Engineer: The target is a recombinase family protein from Nocardia, possibly just one domain of it: MRRRPAAIGYLRRDVSGARQQWDEVLIRSLAQRFGYDLAKTVVFGAETDDVLHRLTTVAQRLGVDAVIVPAAAHFEGGIPEQLVQLCDVITVAPEYTYARPLQPPLADGA

The starting design is an 85-residue minibinder: DTPKDRMHRLVFPLKLRVRELESDPAALEVMSETINRVLNIARNEEEFERLKKYVVKGIEAESREELRRVFRKLRETVEEVRAAQ

Modelled complex:
């Protein structure tokens, strides 16, 4: 296989709190163990508006196969379905994958 | 390096083979559900090895029909593993 799957990390600093550096290490460790090419970890604060849209835009622009997060708590209202439609969403604790549905070759219709 | 870590690495090439061989939306929906369960279910080496058997066969499938047969077995295996937990 010529291409490795690509990922970004995501966390909210206000959710990680004192564990932020630890959470960033855990994201990097999971990406390596899963075989992802981890481009970066996006960090937002409590003051950030429109987090889901901004995260989705970054994921789309980079064309990632997955977004890796420390836990579902980093998303208001749980794991966002709109993000899962674009890529896998992987939590570190518990270790779990919300897998993107497979689509027919012409599913995007565009 | 847990069973889920290793399974995740195997599932990427399986997804590529599914995209190569299967185009029916209903079949893809079922296969997607099966893959999601495979990624998350194994808790130990024995469960991983049972599932890996069919994941590898899926990676190696050469036709849509063979791939569909493999996915039926993979789905059955997922159910057996879940029931035993």
């Amino acid at each position: 296989m010529r291409r490795r799957p690509a990922a970004i990390g995501y966390l909210r600093r206000d959710v990680s709190g004192a564990r932020q550096q630890w959470d960033e290490v855990l994201i990097r460790s999971l990406a390596q163990r899963f075989g992802y090419d981890l481009a970066k970890t996006v960090v937002f604060g409590a003051e950030t508006d429109d987090v889901l849209h901004r995260l989705t835009t970054v994921a789309q622009r980079l064309g990632v196969d997955a977004v890796i997060v420390p836990a579902a708590a980093h998303f208001e209202g749980g794991i966002p379905e709109q993000l899962v439609q674009l890529c896998d969403v992987i939590t570190v604790a518990p270790e779990y994958t919300y897998a993107r549905p497979l689509q027919p070759p012409l599913a995007d219709g565009a | 390096d847990t069973p889920k870590d290793r399974m995740h690495r195997l599932v990427f090439p399986l997804k590529l083979r599914v995209r190569e061989l299967e185009s029916d939306p209903a079949a893809l929906e079922v296969m997607s559900e099966t893959i999601n369960r495979v990624l998350n279910i194994a808790r130990n080496e024995e469960e991983f090895e049972r599932l890996k058997k069919y994941v590898v066969k899926g990676i190696e499938a050469e036709s849509r029909e063979e791939l569909r047969r493999v996915f039926r077995k993979l789905r059955e295996t997922v159910e057996e593993v879940r029931a035993a937990q």

What does the site look like?

Analyst: Both structures and outcomes are computed rather than measured, with each verdict resting on a predicted interface. The binder's first helix runs past the target's helical Arg33 and Phe34, loop residue Pro5 and strand residue Asp88. Its second helix follows the target's strand at Tyr96 and Thr97 into a proline-rich loop running from Ala99 to Pro105.

Engineer: Compare each mutant with the incumbent, the best design so far. Is changing the binder's phenylalanine 12 to tryptophan and leucine 16 to phenylalanine bad news for binding?

Analyst: No, it's predicted to be good news, and this mutant becomes the incumbent. Both positions are in the first helix. Trp12 keeps the contact with target Pro5 and also reaches Asp65. Leu16 rests against target Met1, whereas Phe16 only grazes Arg2. The larger tryptophan ring plausibly covers more surface, though the two replacements aren't separated here.

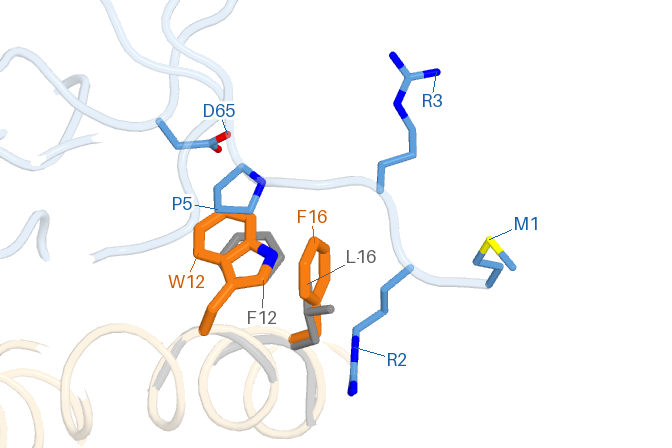
Phenylalanine 12 to tryptophan and leucine 16 to phenylalanine, with old side chains gray, new ones orange, and target Met1, Arg2, Pro5 and Asp65 blue. In every panel, a dashed line is a polar contact in that particular model; some don't hold up in repeat predictions, and the text doesn't count them.

Engineer: Is the interaction likely to be reinforced by returning tryptophan 12 to phenylalanine and changing lysine 15 to arginine?

Analyst: No, likely left about as is, so Trp12 and Lys15 stay. Phe12 keeps target Pro5 and trades Asp65 for Tyr36. Arg15 preserves lysine's salt bridge to target Asp88 and contact with Leu102, adding a hydrogen bond to the Arg100 backbone. The replacements could each be neutral or could cancel.

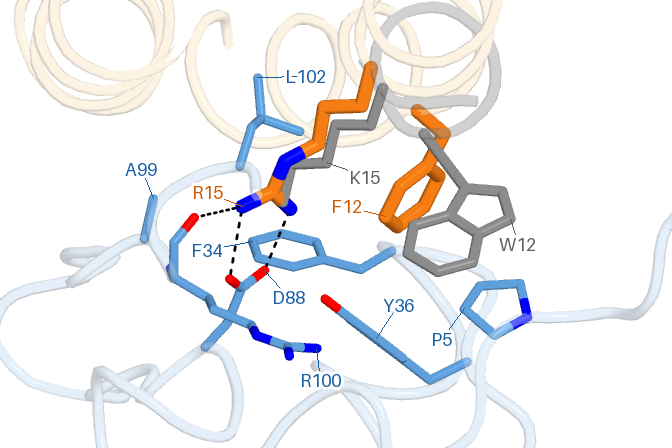
Tryptophan 12 to phenylalanine and lysine 15 to arginine, with target Pro5, Tyr36, Asp88, Arg100 and Leu102.

Engineer: What happens to affinity with asparagine 36 to histidine, in the second helix?

Analyst: Predicted affinity rises, and His36 is carried forward. Asparagine touches target Ala99 and hydrogen-bonds to its backbone. Histidine still touches Ala99, but also lies against target Tyr96 and hydrogen-bonds to it and to the Thr97 backbone. A polar ring seems to suit this spot by offering both packing and hydrogen bonding.

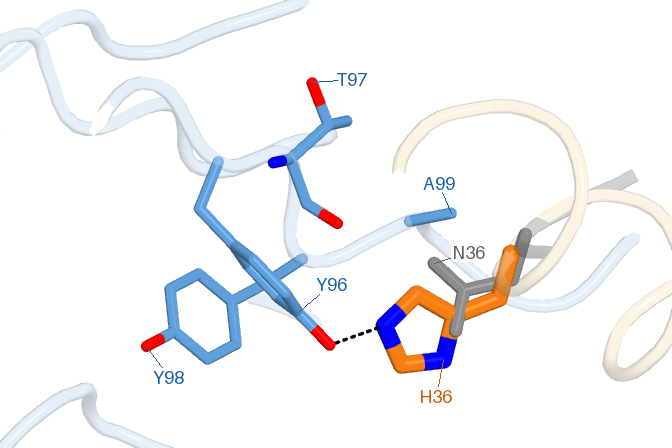
Asparagine 36 to histidine, with target Tyr96, Thr97, Tyr98 and Ala99.

Engineer: Is glutamate 20 to glutamine bad news?

Analyst: Neither good nor bad in the prediction, so the incumbent stands. Neither side chain at this first-helix position makes lasting contact with the target, which probably explains why the charge matters little.

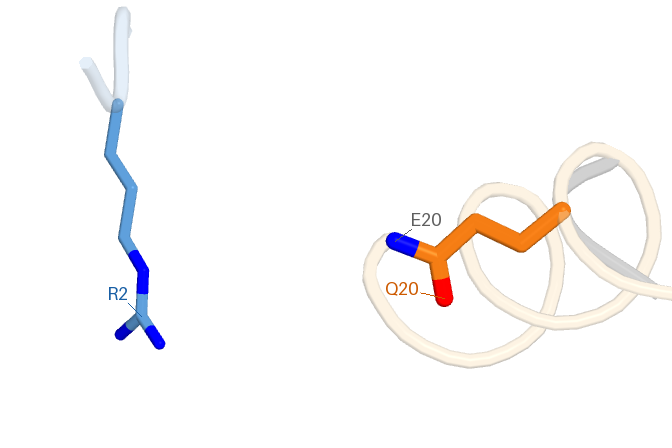
Glutamate 20 to glutamine, with target Arg2.

Engineer: Are lysine 4 to tyrosine and leucine 28 to arginine likely to reinforce the interaction?

Analyst: No, likely to undermine it severely, and both are dropped. In the incumbent, Lys4 hydrogen-bonds to the backbone of target Glu95, and Leu28 sits against target Pro104. The mutant can't be placed reliably on the target, so its contacts are unknown. Either replacement could be responsible.

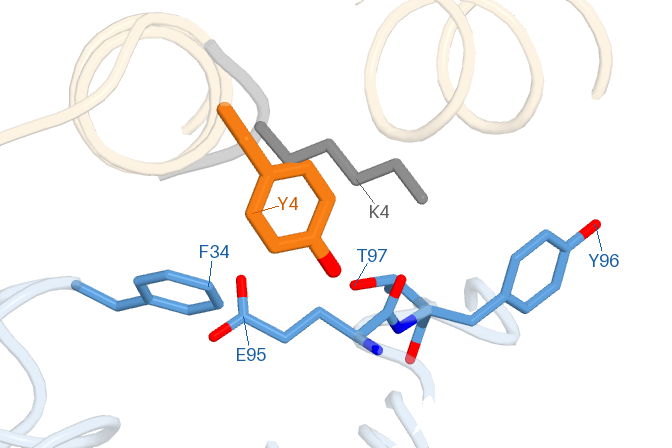
Lysine 4 to tyrosine, with target Phe34, Glu95, Tyr96 and Thr97.

Engineer: What happens to affinity with valine 18 to phenylalanine and histidine 36 to methionine?

Analyst: Modelled affinity falls, so the incumbent stays. Either residue at binder position 18 touches target Leu102, which the binder's Leu28 and Ile35 now also reach. Met36 lies against target Tyr96, Tyr98 and Ala99 but lacks histidine's hydrogen bonds. That loss may outweigh the added packing, though Phe18 could share the blame.

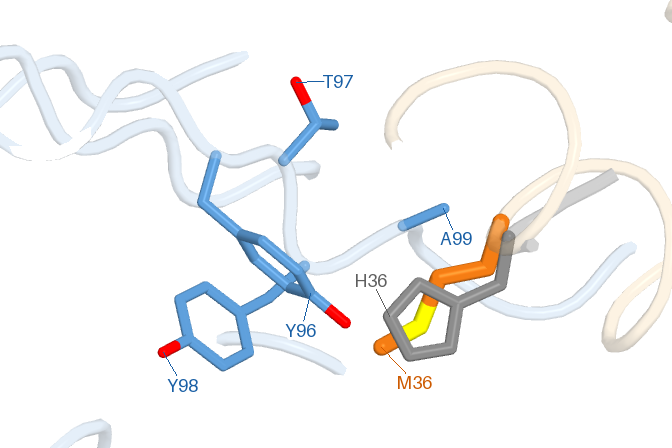
Histidine 36 to methionine, with target Tyr96, Thr97, Tyr98 and Ala99.

Engineer: Is lysine 15 to valine bad news for binding?

Analyst: Yes, it's predicted to be very bad news, and Lys15 stays. Valine still touches target Leu102, but the salt bridge to Asp88 disappears. Binder Arg19 also comes near the like-charged target Arg100, and extra packing by binder Leu28 doesn't compensate. Position 15 appears to need a long, positive side chain.

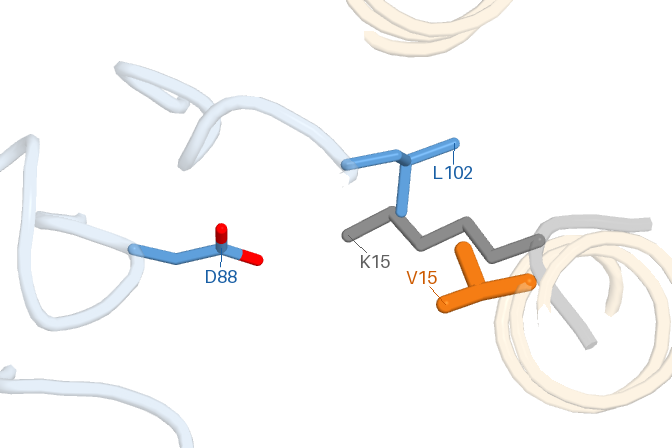
Lysine 15 to valine, with target Asp88 and Leu102.

Engineer: Is the interaction likely to be reinforced by histidine 8 to phenylalanine, in the first helix?

Analyst: No, likely undermined, so His8 remains. Histidine nestles among target Phe34, Tyr36 and Thr97, and phenylalanine keeps those neighbours while adding Ile90. The contacts don't explain the decline. Perhaps this partly polar pocket prefers a smaller ring capable of hydrogen bonding.

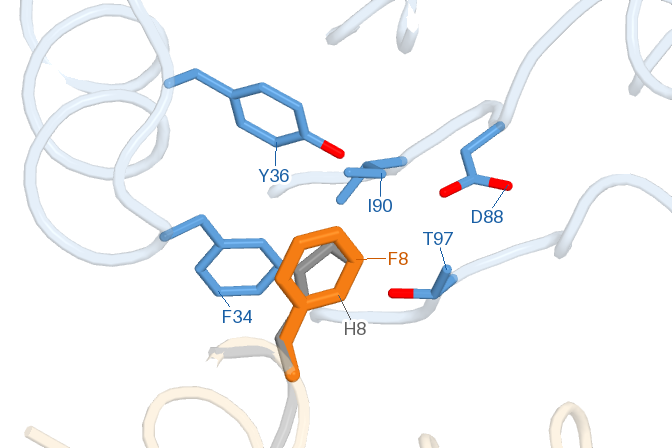
Histidine 8 to phenylalanine, with target Phe34, Tyr36, Ile90 and Thr97.

Engineer: What happens to affinity with lysine 15 to arginine and serine 32 to leucine?

Analyst: Computed affinity falls sharply, and neither is kept. No dependable arrangement of the complex emerges. In the incumbent's second helix, Ser32 fits against target Pro101 and hydrogen-bonds to the Leu102 backbone. Since an earlier mutant tolerates Arg15, suspicion falls on leucine, whose bulkier side chain can't form that bond.

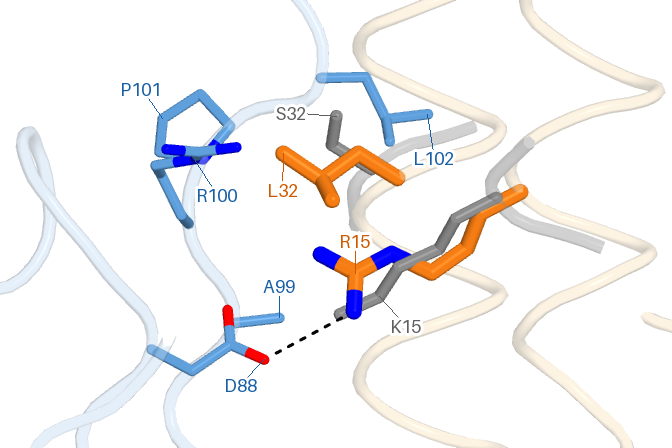
Serine 32 to leucine and lysine 15 to arginine, with target Asp88, Arg100, Pro101 and Leu102.

Engineer: Are phenylalanine 16 to glutamate and arginine 72 to glutamate bad news?

Analyst: No, the prediction is good news, and both enter the incumbent. Phe16 leans on target Arg2, while Glu16 keeps that contact and adds a salt bridge. Position 72, in the fourth helix, has no stable target contact either way. The new charge pair is the likelier cause, although no mutant isolates it.

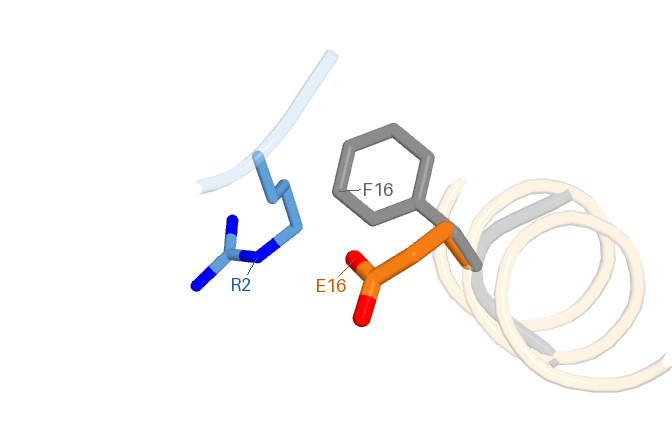
Phenylalanine 16 to glutamate, with target Arg2.

Engineer: Are alanine 26 to glutamate and threonine 34 to valine likely to reinforce the interaction?

Analyst: No, it's likely left much as is, and neither is adopted. Both belong to the second helix, but neither engages the target steadily before or after replacement.

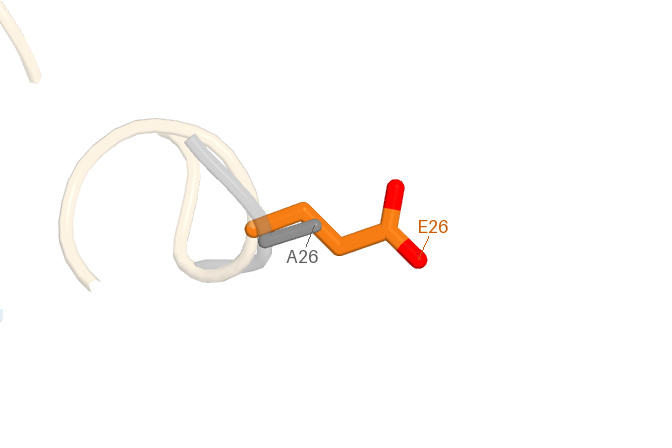
Alanine 26 to glutamate, with no target residue close enough to draw.

Engineer: What happens to affinity with glutamate 29 to lysine and valine 78 to alanine?

Analyst: Expected affinity holds about steady, and the incumbent is unchanged. The charge reversal in the second helix and the smaller side chain in the fourth neither make nor break a persistent target contact.

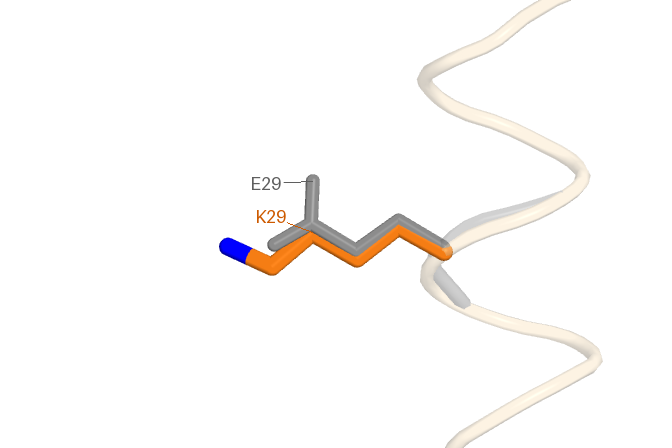
Glutamate 29 to lysine, with no target residue near enough to show.

Engineer: Are histidine 8 to isoleucine and leucine 28 to phenylalanine bad news?

Analyst: Yes, very bad news for predicted binding, so both are discarded. Ile8 keeps target Phe34 and Tyr36 but loses Thr97. Where Leu28 touches target Pro104, Phe28 spreads from Leu102 to Pro105. Meanwhile binder Arg9, Arg19 and Ser23 lose their packing against target Phe34, Leu102 and Pro105, respectively. Either replacement may shift how the binder sits.

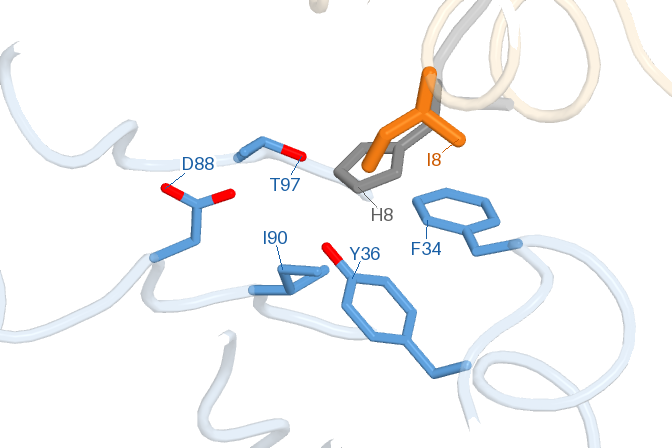
Histidine 8 to isoleucine, with target Phe34, Tyr36, Ile90 and Thr97.

Engineer: Is the interaction likely to be reinforced by aspartate 5 to glutamate and serine 32 to lysine?

Analyst: No, likely undermined, and the incumbent holds. Glu5 retains the salt bridge to target Arg33 but now touches the already nearby, like-charged Glu95. Lys32 stretches along target Ala99 to Leu102 without serine's hydrogen bond. Binder Leu28 gains packing on that loop, but Val18, Arg19 and Ser23 lose theirs, and Arg19 nears target Arg100. Repulsion and a disturbed loop fit could both contribute.

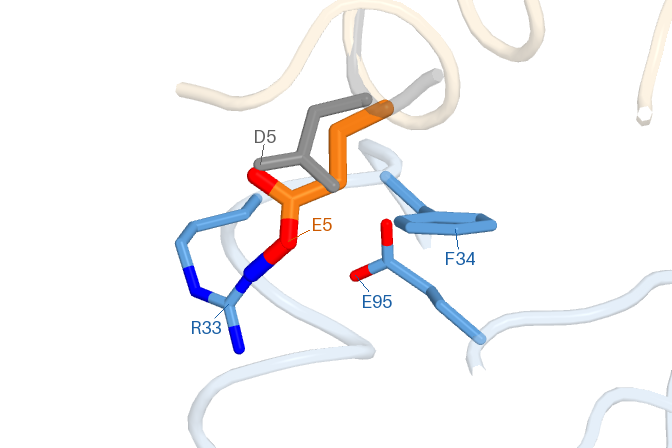
Aspartate 5 to glutamate, with target Arg33, Phe34 and Glu95.

Engineer: What happens to affinity with aspartate 1 to isoleucine and valine 18 to leucine?

Analyst: Predicted affinity falls steeply, so neither is retained. At the binder's tip, Ile1 loses aspartate's faint contact with target Arg33. Leu18 touches target Leu102 as valine does, but binder Arg19 no longer does, and binder Arg9 gains a hydrogen bond to the target's Gln32 backbone. Crowding near Leu102 is possible, but these modest changes don't explain so large a drop.

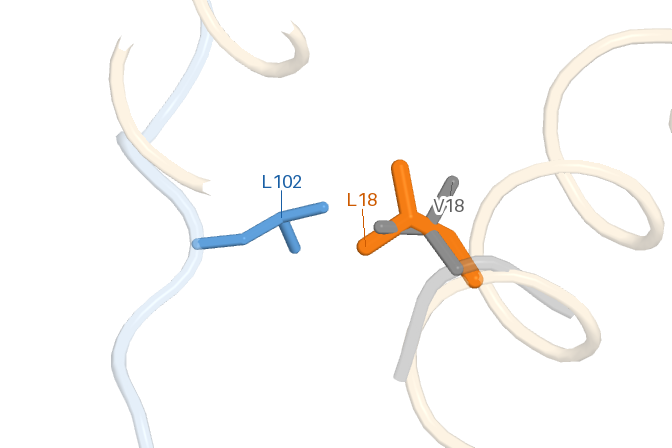
Valine 18 to leucine, with target Leu102.

Engineer: Are arginine 9 to glutamine and asparagine 40 to lysine bad news?

Analyst: Yes, very bad news in the model, and both are rejected. Gln9 preserves arginine's hydrogen bond to the target's Arg33 backbone and its packing against Phe34. Asn40 touches target Tyr96 and hydrogen-bonds to the Thr97 backbone, whereas Lys40 holds no steady contact. Binder Lys4 also loses its bond to target Glu95, and binder His8 parts from target Tyr36 and Thr97. Losing asparagine's hold on the strand is the likelier cause, though Gln9 isn't cleared.

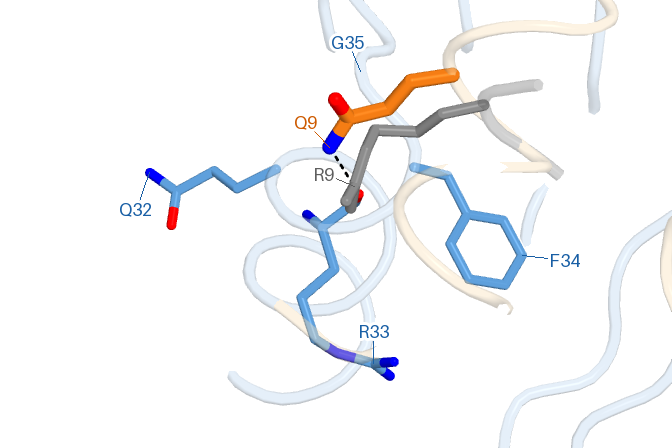
Arginine 9 to glutamine, with target Gln32, Arg33, Phe34 and Gly35.

Engineer: Which design is best overall?

Analyst: The incumbent carrying Trp12, Glu16, His36 and Glu72. It is predicted to bind far better than the start, with a confidently modelled interface: DTPKDRMHRLVWPLKERVRELESDPAALEVMSETIHRVLNIARNEEEFERLKKYVVKGIEAESREELRRVFEKLRETVEEVRAAQ

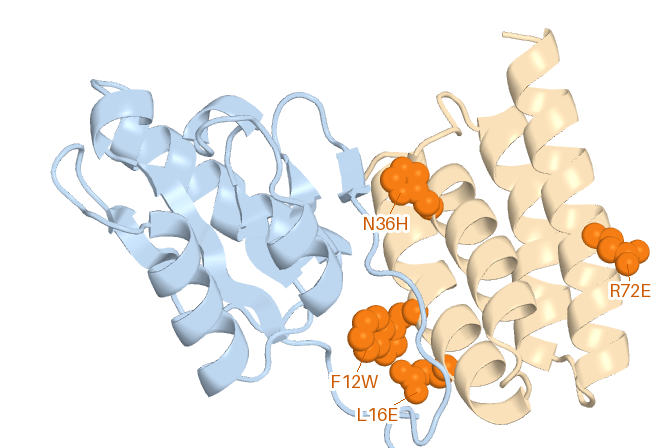
The whole final complex, with the target pale blue, the binder pale orange and side chains that differ from the start as orange spheres.

Engineer: What does this target want from a binder?

Analyst: On the binder's first helix, the predictions favor complementary charges: Asp5 facing target Arg33, Lys15 or possibly arginine facing Asp88, and Glu16 facing Arg2. They also favor histidine at 8, an aromatic ring at 12 and, more tentatively, a compact valine at 18.

On the second helix, they favor hydrogen-bonding side chains: a small serine at 32 for the target's Leu102 backbone, histidine at 36 for Tyr96, and asparagine at 40 for the Thr97 backbone. Binder Leu28 supplies nonpolar packing against target Pro104.

The clearest things to avoid are a short, uncharged residue at 15 and phenylalanine at 8. Larger side chains at 18, 28, 32 and 40 also look unfavorable, though that evidence comes from paired replacements. Extra packing alone is a poor guide, especially when it costs a hydrogen bond or salt bridge.